Interviewer: What is the target, and where does the binder sit on it?

Designer: The target is a 2Fe-2S ferredoxin-type domain-containing protein from the Bacteroidota/Chlorobiota group, possibly just one domain of it. The site is mostly loops, with a cysteine-rich stretch beside an acidic one.

Interviewer: The target sequence is: MEHMEQTSQLITRRVKVRLYGQDHEFSVEPDETILAAAQRANLDPPYACQIGACCTCRARLVSGTAIMDEREALSDDEIADGYILTCQAHPTSDDCFADYDQ

The starting design, an 82-residue minibinder, is: SYIVREMREKLEEAADIIREQLKEEGSPVLEENLREVEEMLKNVENLTKQEFLVEFAYIIKRMPKKAKKKALKLMREFVLNN

Structure prediction before any mutation:
């Protein structure tokens, strides 16, 4: 029997984003970031470094949960306000809504 | 231009952070970081915003913790204002 904890974190999830006044929905594969998935869905979200050292890719996670590979470019206040670095972020719930316009 | 002036200002501030920390404790890593920032400064008029963000991010990523924390704040200020 497979270890359920490991396999549950590697599932495809749906994410919604608000980008330039429009809402978009797409799937994020298990080891894919929200940014990479948005690009695969033919969106053009903001980004630059993709290593978690700038905050160009930040968005506010209005609902849902995510883990980040790196988050050091976010201030404590931004983390408390729900900001994520989408170049580092992986959804951990099915109701993620990330708002790039904030 | 506005963007070149902003990029130069942040690189100068980063160099100052590194120099101050070197006064406190010598570090081969910080010495290399300083050389990298100074090289970016020499070429800053030829950098696009994207090139600056990527190059500066890689330098910051390799900085020791105390200097990195301060430099991340500079990067954040640049991004949020430009």
């Amino acid at each position: 029997m497979e270890h359920m904890e490991q396999t549950s974190q590697l599932i495809t999830r749906r994410v919604k984003v608000r980008l330039y006044g429009q809402d978009h929905e797409f799937s994020v594969e298990p080891d894919e970031t929200i940014l990479a998935a948005a690009q695969r869905a033919n969106l053009d979200p903001p980004y630059a470094c993709q290593i978690g050292a700038c905050c160009t890719c930040r968005a506010r996670l209005v609902s849902g949960t995510a883990i980040m590979d790196e988050r050091e470019a976010l201030s404590d206040d931004e983390i408390a306000d729900g900001y994520i670095l989408t170049c580092q972020a992986h959804p951990t719930s099915d109701d993620c809504f990330a708002d790039y316009d904030q | 231009s506005y963007i070149v002036r902003e990029m130069r200002e942040k690189l100068e501030e980063a160099a100052d952070i590194i120099r101050e920390q070197l006064k406190e404790e010598g570090s081969p890593v910080l010495e290399e970081n300083l050389r990298e920032v100074e090289e970016m400064l020499k070429n800053v008029e030829n950098l696009t915003k994207q090139e600056f963000l990527v190059e500066f991010a890689y330098i910051i990523k390799r900085m020791p913790k105390k200097a990195k924390k301060k430099a991340l704040k500079l990067m954040r200020e640049f991004v949020l204002n430009n």

How should we read the comparisons?

Designer: Every structure and binding effect here is computed, not measured. Each step edits the template, meaning the best design so far, and is compared with it. The binder faces the target with helices 3 and 4.

Interviewer: How do L72M and M75Q together change binding?

Designer: They are predicted to erode it severely. On helix 4, binder L72 rests against target A53, E72 and A73, and binder M75 against target C54. The variant has no reliable placement, and this step cannot separate the two edits.

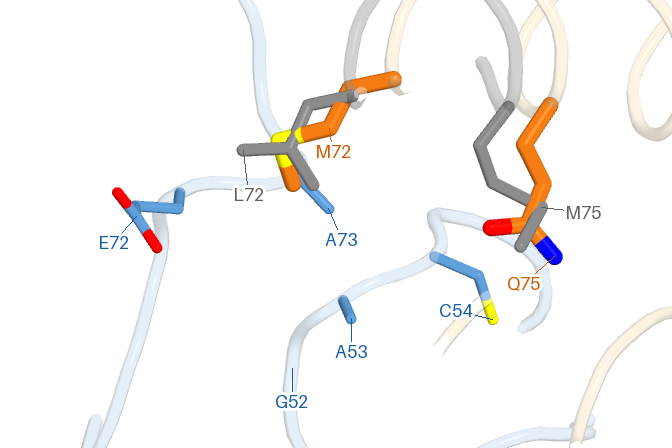
L72M and M75Q near target A53, C54, E72 and A73, with old side chains gray, new ones orange and target residues blue. Here and below, any dashes link polar atoms that lie close in one sampled model; the text follows the consensus of the predictions, so the two can differ.

Interviewer: Is R76M an improvement over the template?

Designer: No, it's a large predicted setback. Binder R76, on helix 4, touches target C55 and S75 and forms a salt bridge with E78. Methionine is long but uncharged, so losing that pairing may be why no dependable complex emerges.

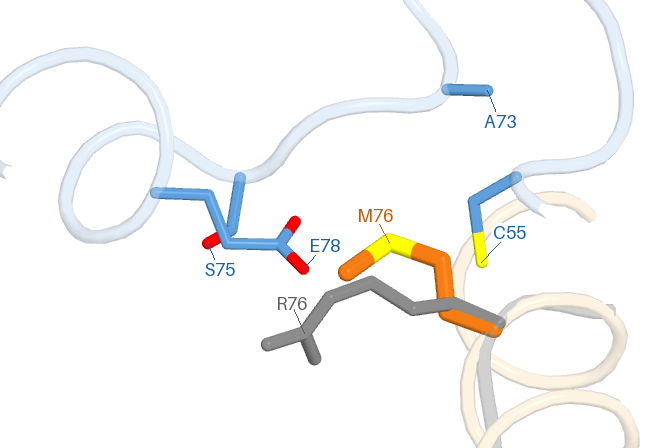
R76M laid onto the earlier pose, near target C55, S75 and E78.

Interviewer: Are L53I and V79L together likely to harm binding?

Designer: Yes, the predicted harm is large. Binder L53 on helix 3 meets target A48, and binder V79 on helix 4 meets target C55 and T56. Both edits keep hydrophobic character, so shape may be at fault, but the variant's placement is too uncertain to say where.

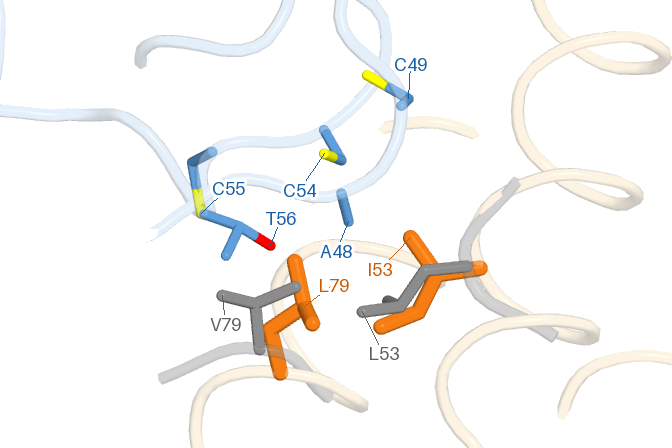
L53I and V79L near target A48, C49, C54, C55 and T56.

Interviewer: What do Q50W and K68R do to binding?

Designer: They boost it in the prediction, and both enter the template. Binder position 50, on helix 3, still contacts target A48, and position 68, on helix 4, keeps its salt bridge to target E72. Binder K61 gains contact with target A53 but loses its hydrogen bond to the I51 backbone, and binder V79 leaves target T56. Tryptophan's broad ring or arginine's spread-out charge could help, though neither edit is isolated here.

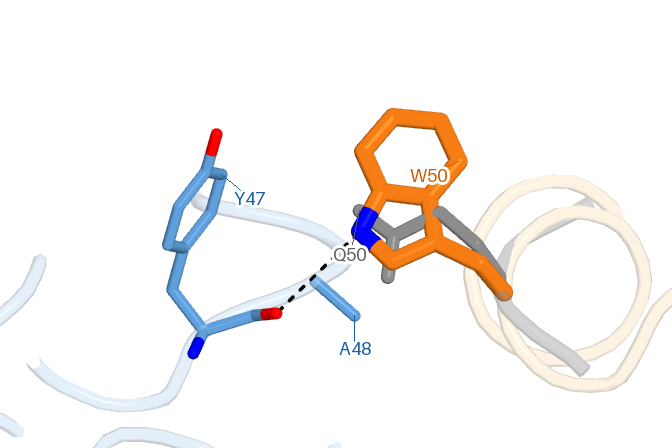
Q50W beside target Y47 and A48.

Interviewer: Does R76Q improve on this template?

Designer: No, it's predicted to be far worse, with no trustworthy bound arrangement. Glutamine can form hydrogen bonds but cannot replace the salt bridge to target E78, which suggests that polarity alone is insufficient.

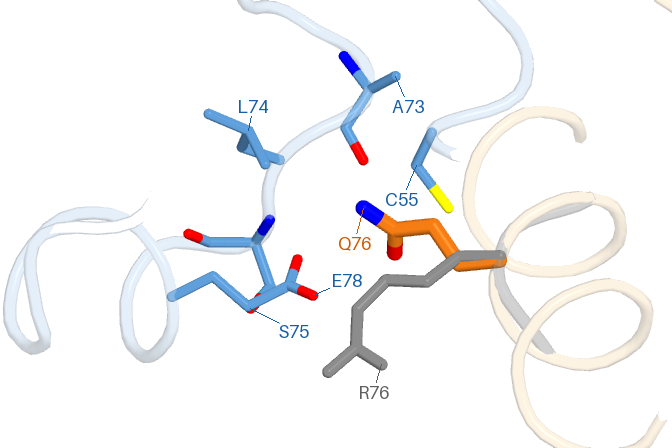
R76Q laid onto the earlier pose, near target C55, S75 and E78.

Interviewer: Is L53Y likely to be harmful?

Designer: Yes, very harmful by prediction. Leucine lies against target A48, and tyrosine brings a larger, rigid ring. Crowding is plausible, but the variant cannot be positioned well enough to confirm it.

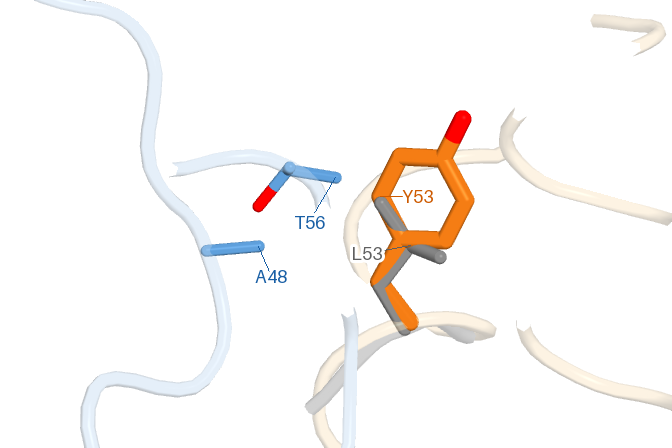
L53Y near target A48 and T56.

Interviewer: How does A57F change binding?

Designer: It sharply erodes predicted binding. Binder A57, on helix 3, tucks its methyl group against target C49 and I51. Phenylalanine yields no convincing complex, perhaps because the helix runs too close to the loop to admit a ring.

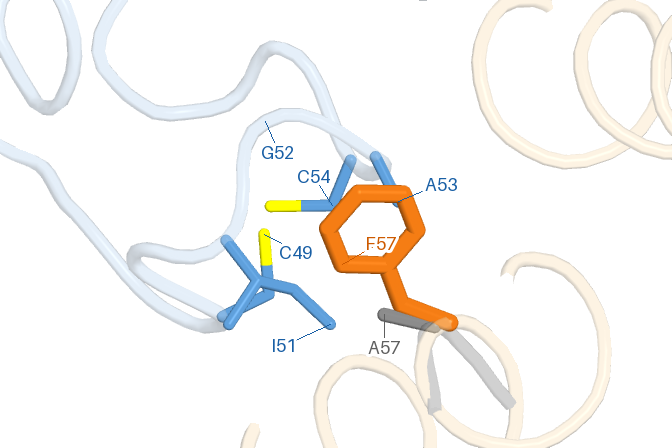
A57F laid onto the earlier pose, near target C49, I51, A53 and C54.

Interviewer: Is the R68E variant an improvement?

Designer: No, it's a step backward in the prediction. The salt bridge to target E72 gives way to neighbouring negative charges, which presumably repel. Binder R76 also loses its bridge to target E78, so the effect reaches beyond the edited position.

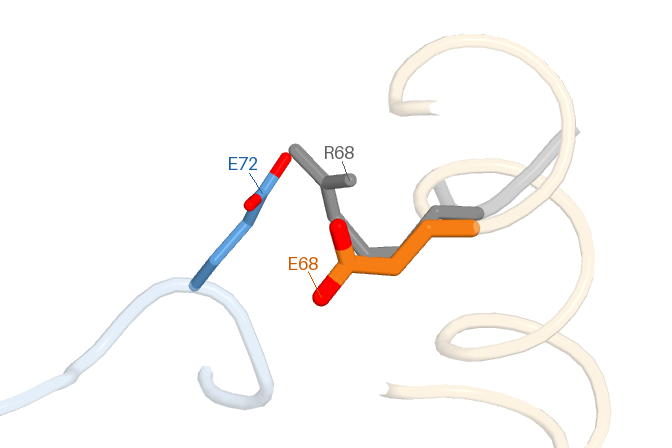
R68E beside target E72.

Interviewer: Is L72M alone likely to hurt?

Designer: Yes, it's expected to hurt badly, and the binder's placement becomes uncertain. Branched leucine may fit against target A53, E72 and A73 in a way that flexible methionine cannot. This edit is damaging without M75Q, whose own effect remains unknown.

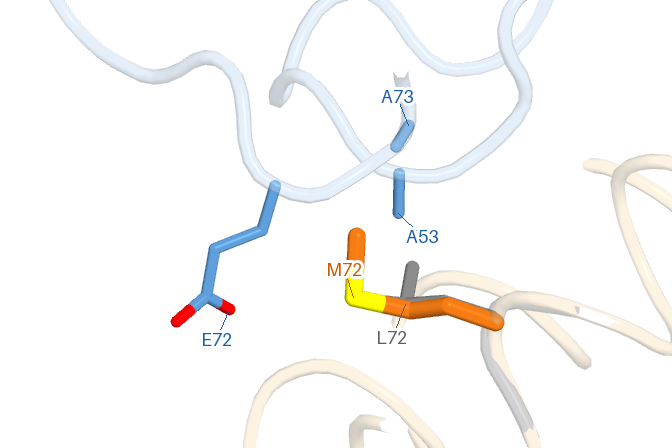
L72M laid onto the earlier pose, near target A53, E72 and A73.

Interviewer: How does W50M affect binding?

Designer: It weakens modelled binding. Both side chains touch target A48, so the contacts don't explain the difference. The broad aromatic ring may simply cover that part of the loop better.

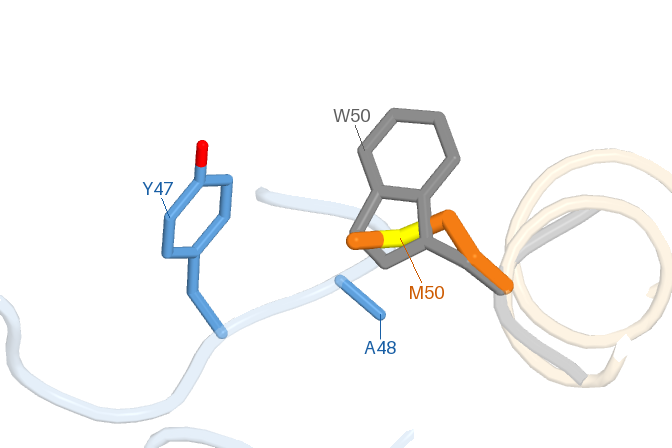
W50M beside target Y47 and A48.

Interviewer: Is L53D better than the template?

Designer: No, it's predicted to be worse. Leucine sits against target A48, whereas aspartate only grazes A48, C49, C54 and T56. Binder A57 trades target I51 for A53, binder K61 loses target A53, and binder V79 regains target T56. A short, charged side chain seems a poor match for this largely nonpolar patch, though it costs less than tyrosine.

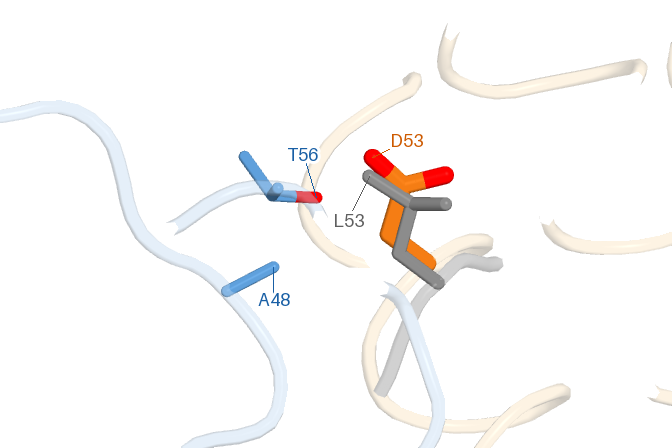
L53D near target A48 and T56.

Interviewer: Is M75W likely to damage binding?

Designer: Yes, the computed damage is severe. Methionine lies against target C54, while the tryptophan variant has no well-defined position on the target. A bulky, rigid ring may not fit where a slender chain can bend.

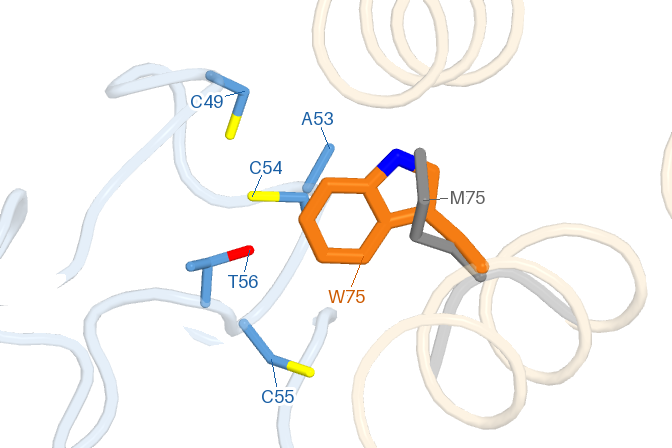
M75W laid onto the earlier pose, near target C49, A53, C54 and C55.

Interviewer: What does R68A do to binding?

Designer: It greatly erodes predicted binding, leaving no reliable complex. Alanine cannot form the salt bridge to target E72. Yet it fares worse than glutamate, so charge cannot be the whole explanation, and side-chain length may matter too.

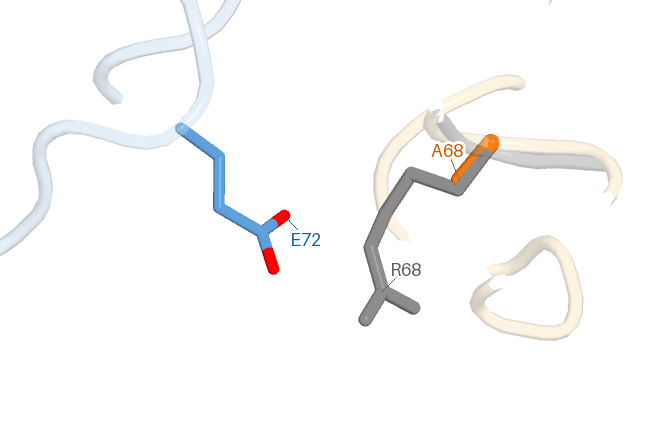
R68A laid onto the earlier pose, beside target E72.

Interviewer: Is K61V an improvement?

Designer: No, it's predicted to be on par, and the template keeps lysine. Binder K61, on helix 3, touches target I51 and A53 and forms a salt bridge with E70. Valine retains only the I51 contact, which suggests that this particular bridge adds little overall.

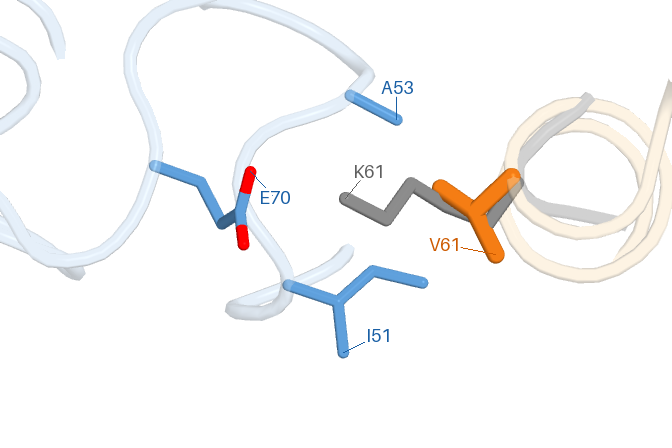
K61V near target I51, A53 and E70.

Interviewer: Is V79T likely to be harmful?

Designer: No, it's predicted to be beneficial, and it joins the template. Valine touches target C55. Threonine keeps that contact, adds target C54 and hydrogen bonds to the C54 backbone. Binder L53 also gains target C54, and binder M75 gains target A53. Threonine has nearly valine's shape, with a hydroxyl replacing a methyl, so it probably satisfies a backbone polar group without needing more room.

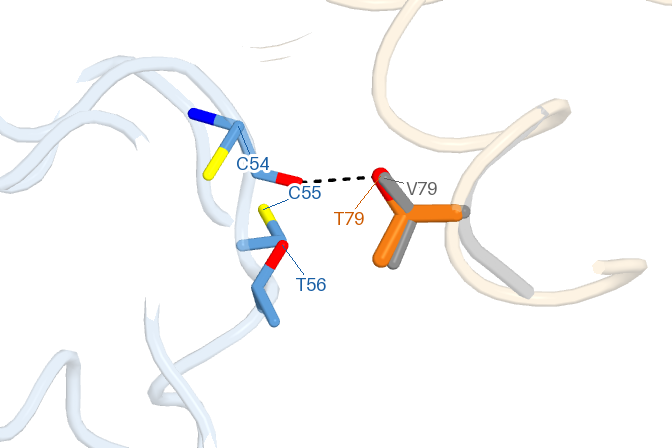
V79T beside target C54, C55 and T56.

Interviewer: How does R76L change binding?

Designer: It erodes it heavily in the prediction. In this template, arginine contacts target C55 and pairs with E78. Leucine offers a hydrophobic surface without charge and, like methionine and glutamine, gives no credible placement. That again points to the salt bridge.

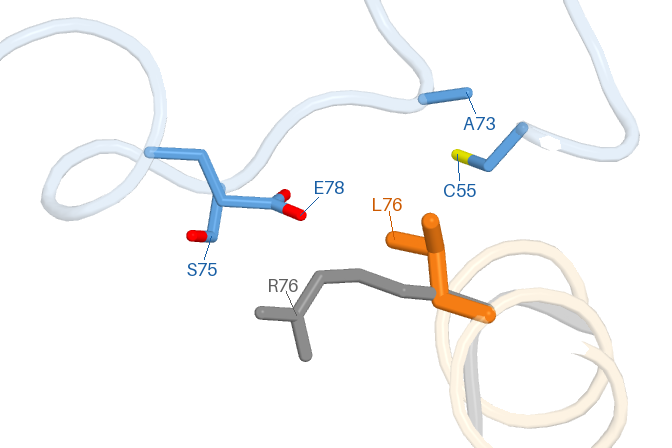
R76L laid onto the earlier pose, near target C55, S75 and E78.

Interviewer: Do K61F and R76Y together improve on the template?

Designer: No, they're a major predicted setback, and the bound arrangement is unresolved. The aromatic rings remove the charges that pair binder K61 with target E70 and binder R76 with target E78. Other edits at position 76 make tyrosine a suspect, but neither edit is isolated.

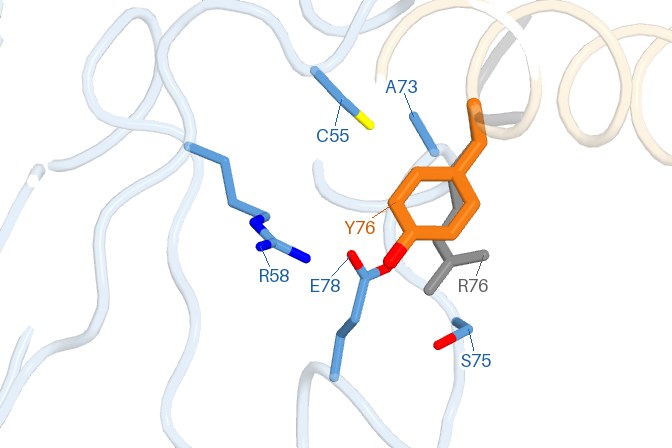
R76Y laid onto the earlier pose, near target C55, R58, S75 and E78.

Interviewer: Are Y58I and T79V likely to be harmful?

Designer: Yes, they're expected to be very harmful. Binder Y58, on helix 3, leans on target I51, which isoleucine only brushes. Valine at binder position 79 keeps target C55 but loses both the contact and the hydrogen bond with C54. Binder L53 also loses target C54, and binder M75 loses target A53. Undoing V79T presumably explains part of the drop, and reduced coverage of target I51 may add to it.

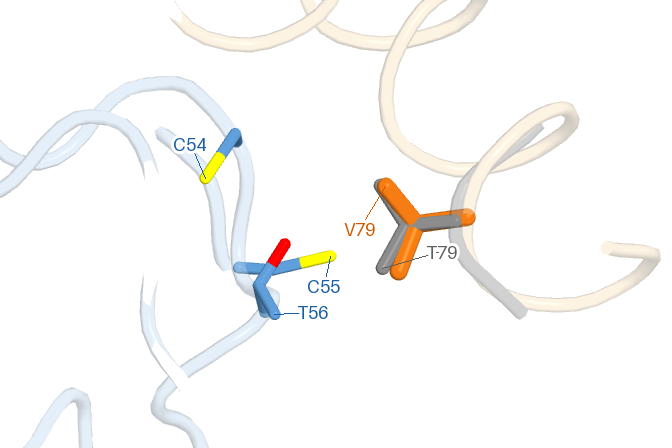
T79V beside target C54, C55 and T56.

Interviewer: What does M75W do now that the template carries T79?

Designer: It again erodes predicted binding severely. Methionine now touches target A53 as well as C54, and the tryptophan variant still cannot be placed with confidence. The nearby threonine does not appear to make room for the ring.

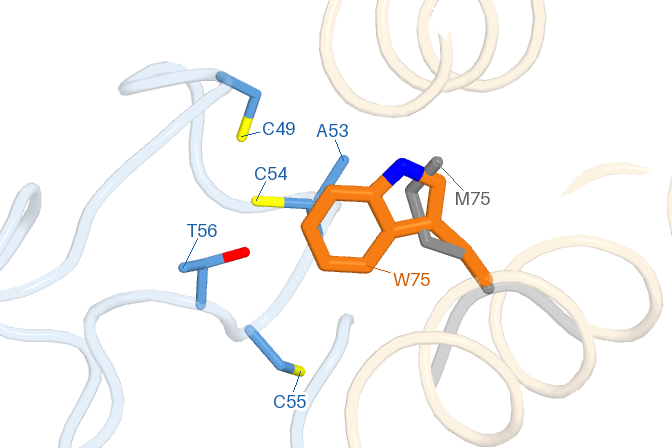
M75W laid onto the earlier pose, near target A53, C54, C55 and T56.

Interviewer: Which design comes out best overall?

Designer: The template carrying Q50W, K68R and V79T, which is predicted to bind far better than the start. Its interface is modelled with confidence. In that complex, binder W50 also hydrogen bonds to the backbone of target Y47, and binder V54 touches target A48.

Its sequence is: SYIVREMREKLEEAADIIREQLKEEGSPVLEENLREVEEMLKNVENLTKWEFLVEFAYIIKRMPKKARKKALKLMREFTLNN

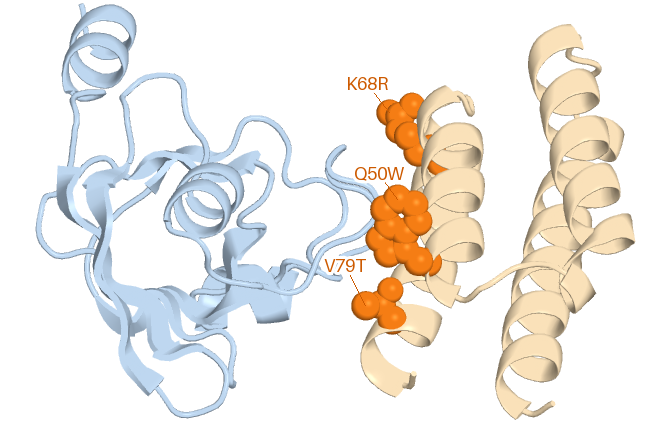
The whole final complex, with the target pale blue, the binder pale orange and the side chains changed by Q50W, K68R and V79T as orange spheres.

Interviewer: So what does this target want from a binder?

Designer: The predictions favor closely fitted side chains over the cysteine-rich loop and long, positive ones facing the acidic stretch. On binder helix 3, that means a broad tryptophan at 50 over target A48, leucine at 53 against target A48 and C54, and a small alanine at 57 against target C49 and I51. Tyrosine at 58 is probably worth keeping, while position 61 accepts valine as well as lysine.

On binder helix 4, they favor arginines at 68 and 76, paired with target E72 and E78 respectively. Leucine at 72 and methionine at 75 supply nonpolar contact around target A53, and threonine at 79 offers a compact hydrogen-bonding partner for the backbone of target C54.

The predictions argue against large rings at binder positions 53, 57 and 75, negative charge at 53 or 68, trimming 68 to alanine, and neutral replacements at 76. They also call for care with swaps that look conservative, since even methionine for leucine at 72 carries a large predicted cost.